Mutations in a nanobody designed against kinesin light chain

The target is kinesin light chain from Rotaria, possibly a single domain of it, with the sequence: MAMFYNNIGIIYREEKKYFEALDFYEKSLAIDNKHLPADHPNLGTSYNNVGIVHYCLDHYDLALDHYNRSLKIRLKSLPAQHPDISMTYENMGLVYEYKVEMG

The binder is a nanobody, numbered sequentially along its chain like the target, and it starts as: EVQLVESGGGLVQPGGSLTLSCAASGFTISDYLVAWYRQAPGKKRELVAGVSNETRTFYMDSVKGRFTISRDNAKNSVYLQMNSLRAEDTAVYYCAAFWDGPEPDFPFYWGQGTLVTVSS

Structure prediction before any mutation:
Amino acid sequence: MAMFYNNIGIIYREEKKYFEALDFYEKSLAIDNKHLPADHPNLGTSYNNVGIVHYCLDHYDLALDHYNRSLKIRLKSLPAQHPDISMTYENMGLVYEYKVEMG
Amino acid sequence: EVQLVESGGGLVQPGGSLTLSCAASGFTISDYLVAWYRQAPGKKRELVAGVSNETRTFYMDSVKGRFTISRDNAKNSVYLQMNSLRAEDTAVYYCAAFWDGPEPDFPFYWGQGTLVTVSS
Repeated sequence: MAMFYNNIGIIYREEKKYFEALDFYEKSLAIDNKHLPADHPNLGTSYNNVGIVHYCLDHYDLALDHYNRSLKIRLKSLPAQHPDISMTYENMGLVYEYKVEMG
Repeated sequence: EVQLVESGGGLVQPGGSLTLSCAASGFTISDYLVAWYRQAPGKKRELVAGVSNETRTFYMDSVKGRFTISRDNAKNSVYLQMNSLRAEDTAVYYCAAFWDGPEPDFPFYWGQGTLVTVSS
């Protein structure tokens, strides 16, 4: 169920329907929080995905908050050089670059 | 004042080495995850390396084996040792500090950048 909601969230994000994407990502996150350990890699994915939508909505502080939660989980739950770790780092750097350009 | 400042950039020949430093003022870097990013002219900013407050490190494949990130909490600083430098390493290098403590998130900090030019 969580993976199904996550995949729907991705489709809505790609269609730029960001509020719908958030709704499905939050449903996915709620299921995973209920059923998974706090450091499970799926929670890392869920927080990263919510962060992406906040970034797309120009909610940069919320995007960084969710990316940071994702990074903490991913650093604990994934092998040291896993590419998802670099993805989260890159997303955090992207928020800074965008804030500098807009400021 | 509160700031994060990079230093150590300069002109170096291919195959050379530089040490970049990322020094925190007005906050304690030991509670922060620190990442180095770089931006070459006309390109997007990209990750180089990161280090957590628990000393877990990450390197992008393009720098792995050549660059070493390290932390010195007593000096409130993080370093990037860059060896075997190549022309493609030419960029402005930025450090960023992201809250890594157990509490809710605190402000993140970004440096202003230091230029590294690798040219013969």

Every structure and binding effect described here is a computational prediction rather than a measurement.

1. The predicted effect of the binder mutation F58R is detrimental. In the starting design, this CDR2 phenylalanine lies against Q81, I85, S86 and Y89 of the target, where a loop leads into a helix. The mutant cannot be placed reliably on the target, so its contacts are unknown. A flexible, charged arginine is plausibly a poor substitute for a flat ring on this partly nonpolar surface. The starting design remains the running best.

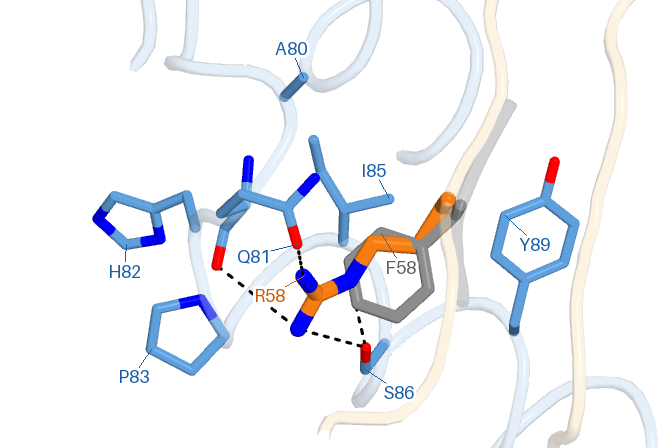
F58R beside target residues Q81, I85, S86 and Y89, with the old side chain in gray, the new one in orange and the target's residues in blue. Each close-up shows one of several predicted models, with close polar atoms joined by dashes; the text follows the consensus of the predictions, so the two can differ.

2. For the L33I mutant, in CDR1, binding to the target is predicted to improve. Leucine touches the target's L71 and Y89; isoleucine keeps these contacts and also reaches L75. The side chains are equal in size, but isoleucine branches nearer the backbone, a shape that appears to fit this hydrophobic patch more closely. L33I is carried forward.

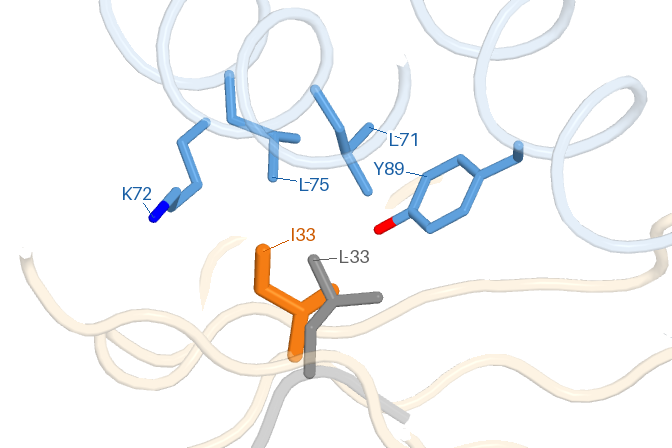
L33I with target residues L71, K72, L75 and Y89.

3. Bearing G101D in CDR3, the binder is expected to bind the target far less strongly. The glycine backbone forms a hydrogen bond to the target's K72, whereas aspartate loses that bond and only grazes N68. Elsewhere, binder Q39 loses its hydrogen bond to target E97, and binder F108 leaves N68 while meeting the target's Y96 and K99. Such widespread changes suggest that the loop relies on a conformation that glycine adopts more readily. G101 is retained.

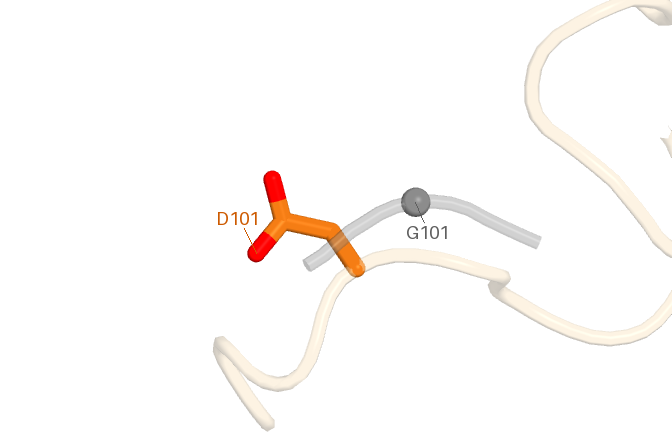
G101D, with no target residue near enough to be drawn.

4. The computed effect of T57S on binding, judged against the running best, is roughly neutral. This CDR2 residue hydrogen-bonds to the target's Q81 through its backbone both before and after the mutation. Removing threonine's methyl group probably matters little because the main chain makes the contact. The mutation is not kept.

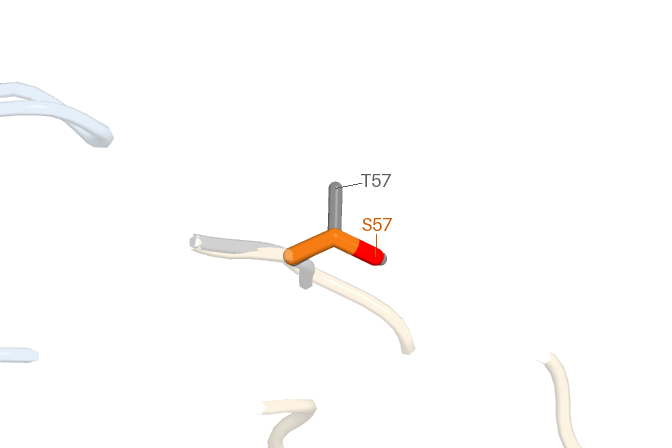
T57S, shown without target residues because none lies close enough.

5. With F58A, the modelled binder holds the target less firmly. In the running best, the ring rests on the target's Q81, I85 and S86; alanine gives up these contacts and meets only Y89. Together with the arginine result, this suggests that the site prefers a broad aromatic face, which a methyl group cannot supply. F58 stays.

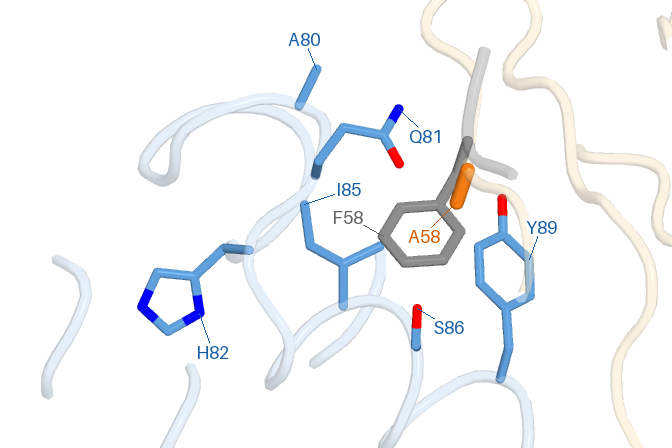
F58A beside target residues Q81, I85, S86 and Y89.

6. The effect of I33V on predicted binding is unfavorable. Valine still touches the target's L75 and Y89 but no longer reaches L71. It shares isoleucine's branching and is one carbon smaller, so branching alone seems insufficient: the side chain apparently also needs the length to span the patch. The running best keeps I33.

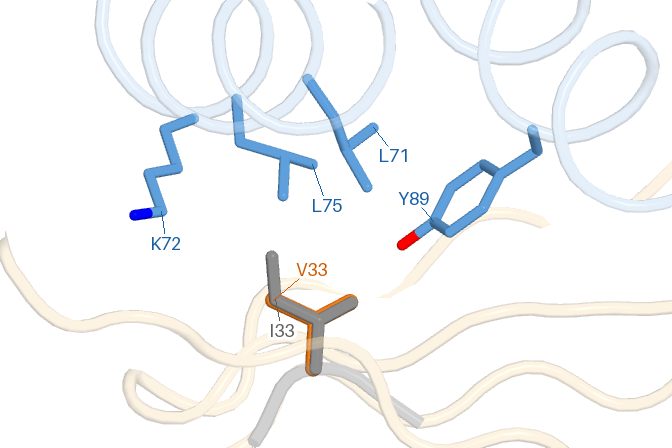
I33V with target residues L71, K72, L75 and Y89.

7. For the P104W mutant, in CDR3, predicted binding persists essentially unchanged. Proline only brushes the target's D65 and R69, while tryptophan lies against both and against the target's Y47 and H66. The backbones of binder P102 and D105 also gain hydrogen bonds to R69 and D65, respectively. The contacts do not explain why this larger interface brings no benefit, and the mutation is set aside.

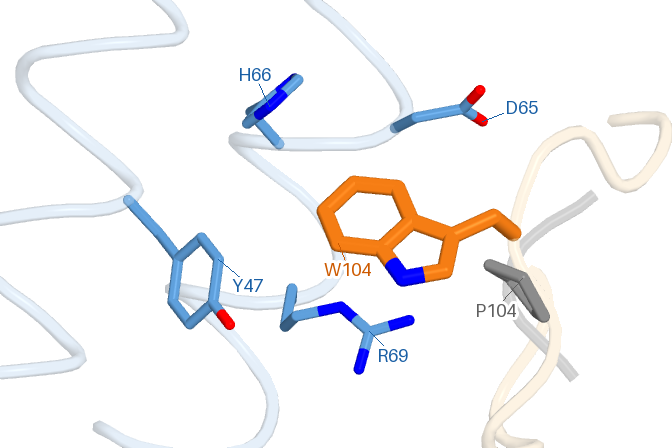
P104W beside target residues Y47, D65, H66 and R69.

8. Bearing F98V in CDR3, the binder is predicted to bind much less strongly. In the running best, phenylalanine sits against the target's Y89 and M92. Valine keeps M92 and picks up N68 but loses Y89. In addition, binder F108 parts from target N68, and binder W110 from target G93. The large ring may therefore both cover hydrophobic target surface and support the binder's other aromatic residues. F98 is retained.

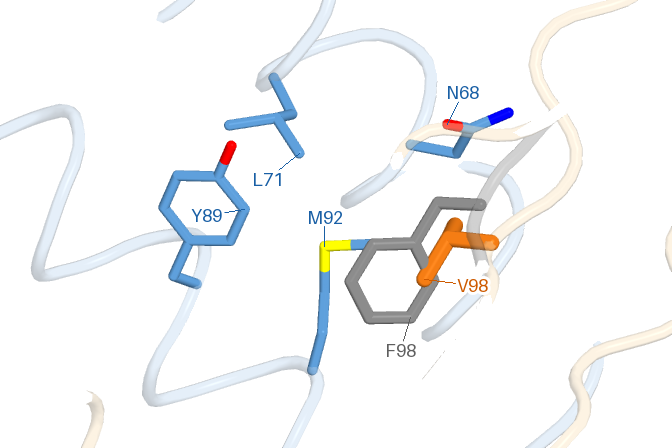
F98V with target residues N68, L71, Y89 and M92.

9. Judged against the running best, the modelled effect of V51K in CDR2 is about neutral. Valine and lysine alike make only glancing contact with the target's Y89. Tolerance of a long, charged replacement suggests that this side chain is not buried in the interface. The running best is unchanged.

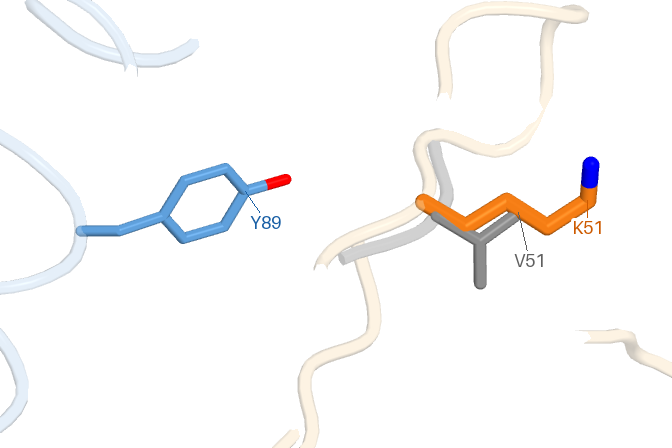
V51K near target residue Y89.

10. With A35F in CDR1, the binder is expected to hold the target far less firmly. The alanine methyl group sits directly against the target's Y89, and the mutant yields no dependable bound arrangement. The likely cause is crowding, since a space that suits alanine may have no room for an added phenyl ring. The mutation is discarded.

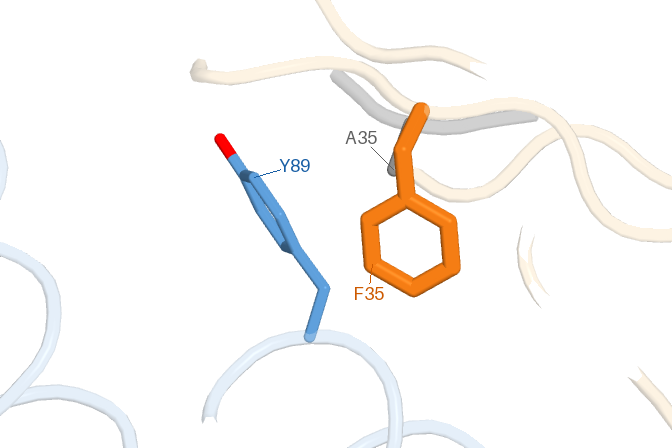
A35F beside target residue Y89.

11. The predicted effect of F58Y on binding is essentially neutral. Tyrosine preserves the ring's contacts with the target's Q81, I85 and S86 and adds a hydrogen bond to S86. This supports the view that the aromatic ring is what matters here; the new bond may merely repay the cost of taking polar groups out of water. The running best keeps phenylalanine.

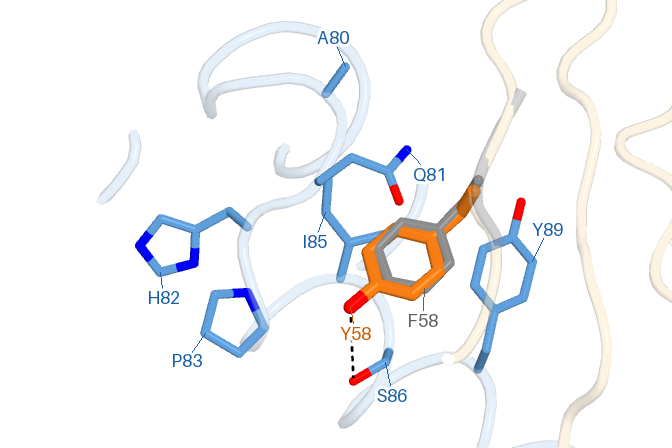
F58Y with target residues Q81, I85, S86 and Y89.

12. For the I33E mutant, computed binding deteriorates sharply. Isoleucine spans the target's L71, L75 and Y89, whereas with glutamate the complex is too uncertain for contacts to be assigned. Burying a carboxylate among nonpolar side chains is costly, which would explain why glutamate fares so poorly where leucine, isoleucine and valine all make contact. I33 stays.

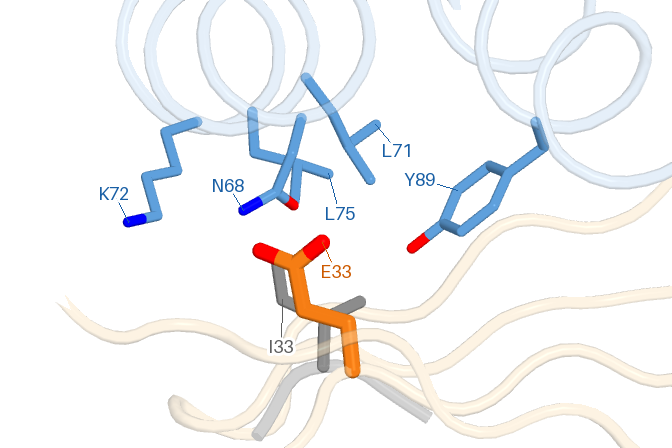
I33E beside target residues N68, L71, K72, L75 and Y89.

13. Bearing D105T in CDR3, the binder has about the same predicted affinity. Neither aspartate nor threonine makes a lasting contact with the target. Although D105 lies near the target's similarly charged D65 in the starting design, removing its charge brings no clear gain, so any repulsion is probably weak. The mutation is not adopted.

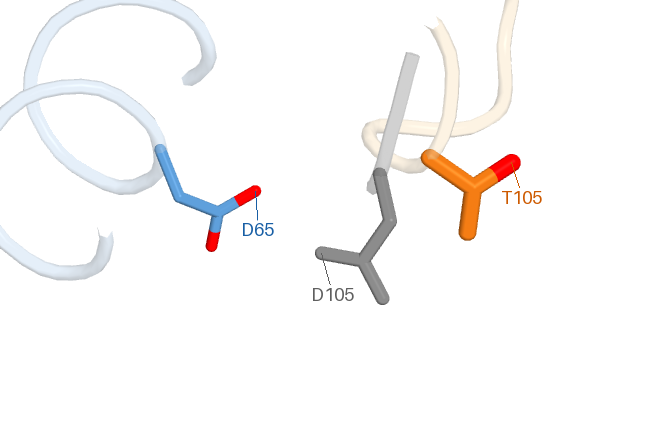
D105T near target residue D65.

14. The predicted effect of A35P on binding, judged against the running best, is an improvement. Proline rests against the target's Y89 as alanine does, and binder F108 gains a contact with target M92. Proline's compact ring may fill the space beside Y89 without the crowding inferred for phenylalanine, or it may steady the backbone; the contacts do not distinguish these explanations. A35P joins L33I in the running best.

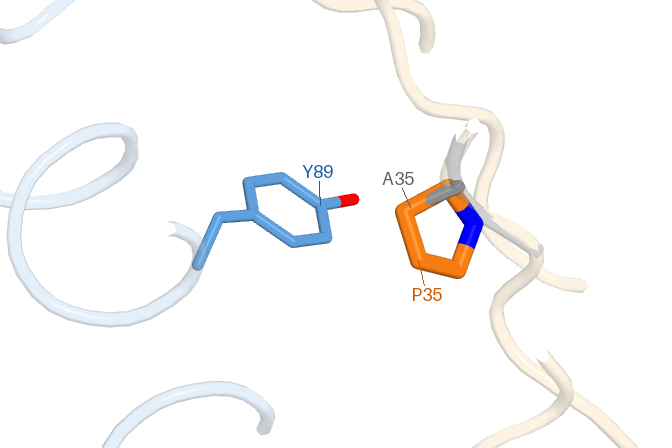
A35P beside target residue Y89.

15. With G50F in CDR2, the modelled binder holds the target far less firmly. Glycine makes only marginal contact with the target's Y89, and no trustworthy placement emerges for the mutant. A light contact need not mean that there is room to fill: the absence of a side chain here may be what lets Y89 settle against the binder. G50 is retained.

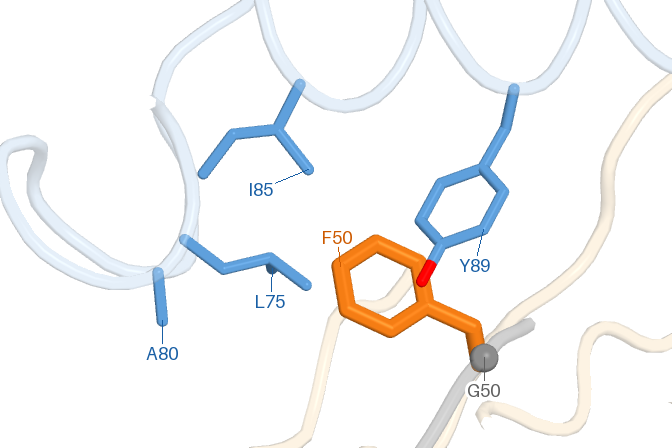
G50F with target residues L75, A80, I85 and Y89.

16. The computed effect of V51T on binding is close to neutral. Threonine resembles valine in shape and likewise only skims the target's Y89, consistent with the tolerance of lysine here. Binder F108 loses its contact with target M92 at no evident cost, which casts doubt on that contact as the source of the gain from A35P. The running best keeps V51.

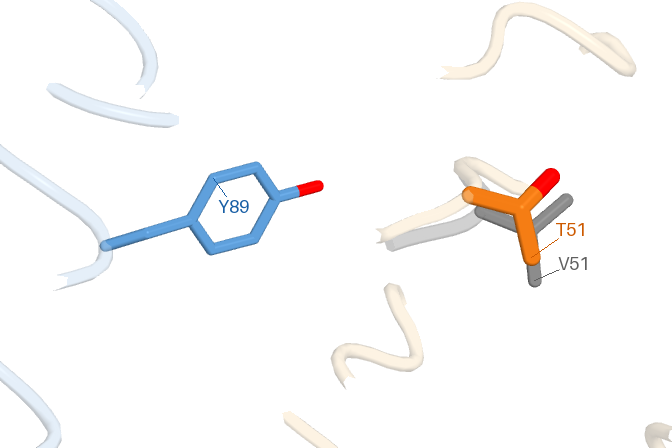
V51T near target residue Y89.

The best design overall carries L33I and A35P. It is predicted to bind far better than the starting design, although its modelled interface is only moderately certain. Its sequence is: EVQLVESGGGLVQPGGSLTLSCAASGFTISDYIVPWYRQAPGKKRELVAGVSNETRTFYMDSVKGRFTISRDNAKNSVYLQMNSLRAEDTAVYYCAAFWDGPEPDFPFYWGQGTLVTVSS

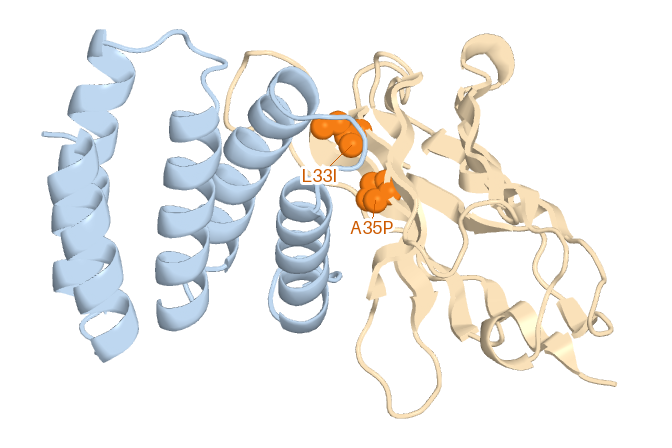
The whole final complex, with the target in pale blue, the binder in pale orange and the side chains introduced by L33I and A35P as orange spheres.

The predictions favor a binder that fits closely around the target's Y89 and the nearby helical surface formed by L71, L75, I85 and M92. Binder position 33 calls for a hydrophobic side chain that reaches across the target's L71, L75 and Y89, and isoleucine does best among those tried. Position 35 needs a compact residue, with proline preferred to alanine. Aromatic rings are favored at position 58, where phenylalanine and tyrosine serve about equally, and at position 98, where phenylalanine far outperforms valine. Glycine is favored at positions 50 and 101, though each is compared with only one alternative.

Around this core, the binder's Y37, R45, L47, R56, F108 and W110 provide further packing. Its Y37, Q39 and R56 form hydrogen bonds, as do the backbones of its L47, T57, Y59 and W99. Apart from T57, these residues are never mutated, so their preferences remain untested.

The predictions argue against glutamate at binder position 33, arginine at 58 and aspartate at 101, against bulky rings at 35 and 50, and against shrinking the side chains at 33, 58 and 98. The mutations tried at 51, 57, 104 and 105 make little difference, even when they add contacts. On this target, the predicted gains come from small adjustments of nonpolar shape at positions that already touch its Y89.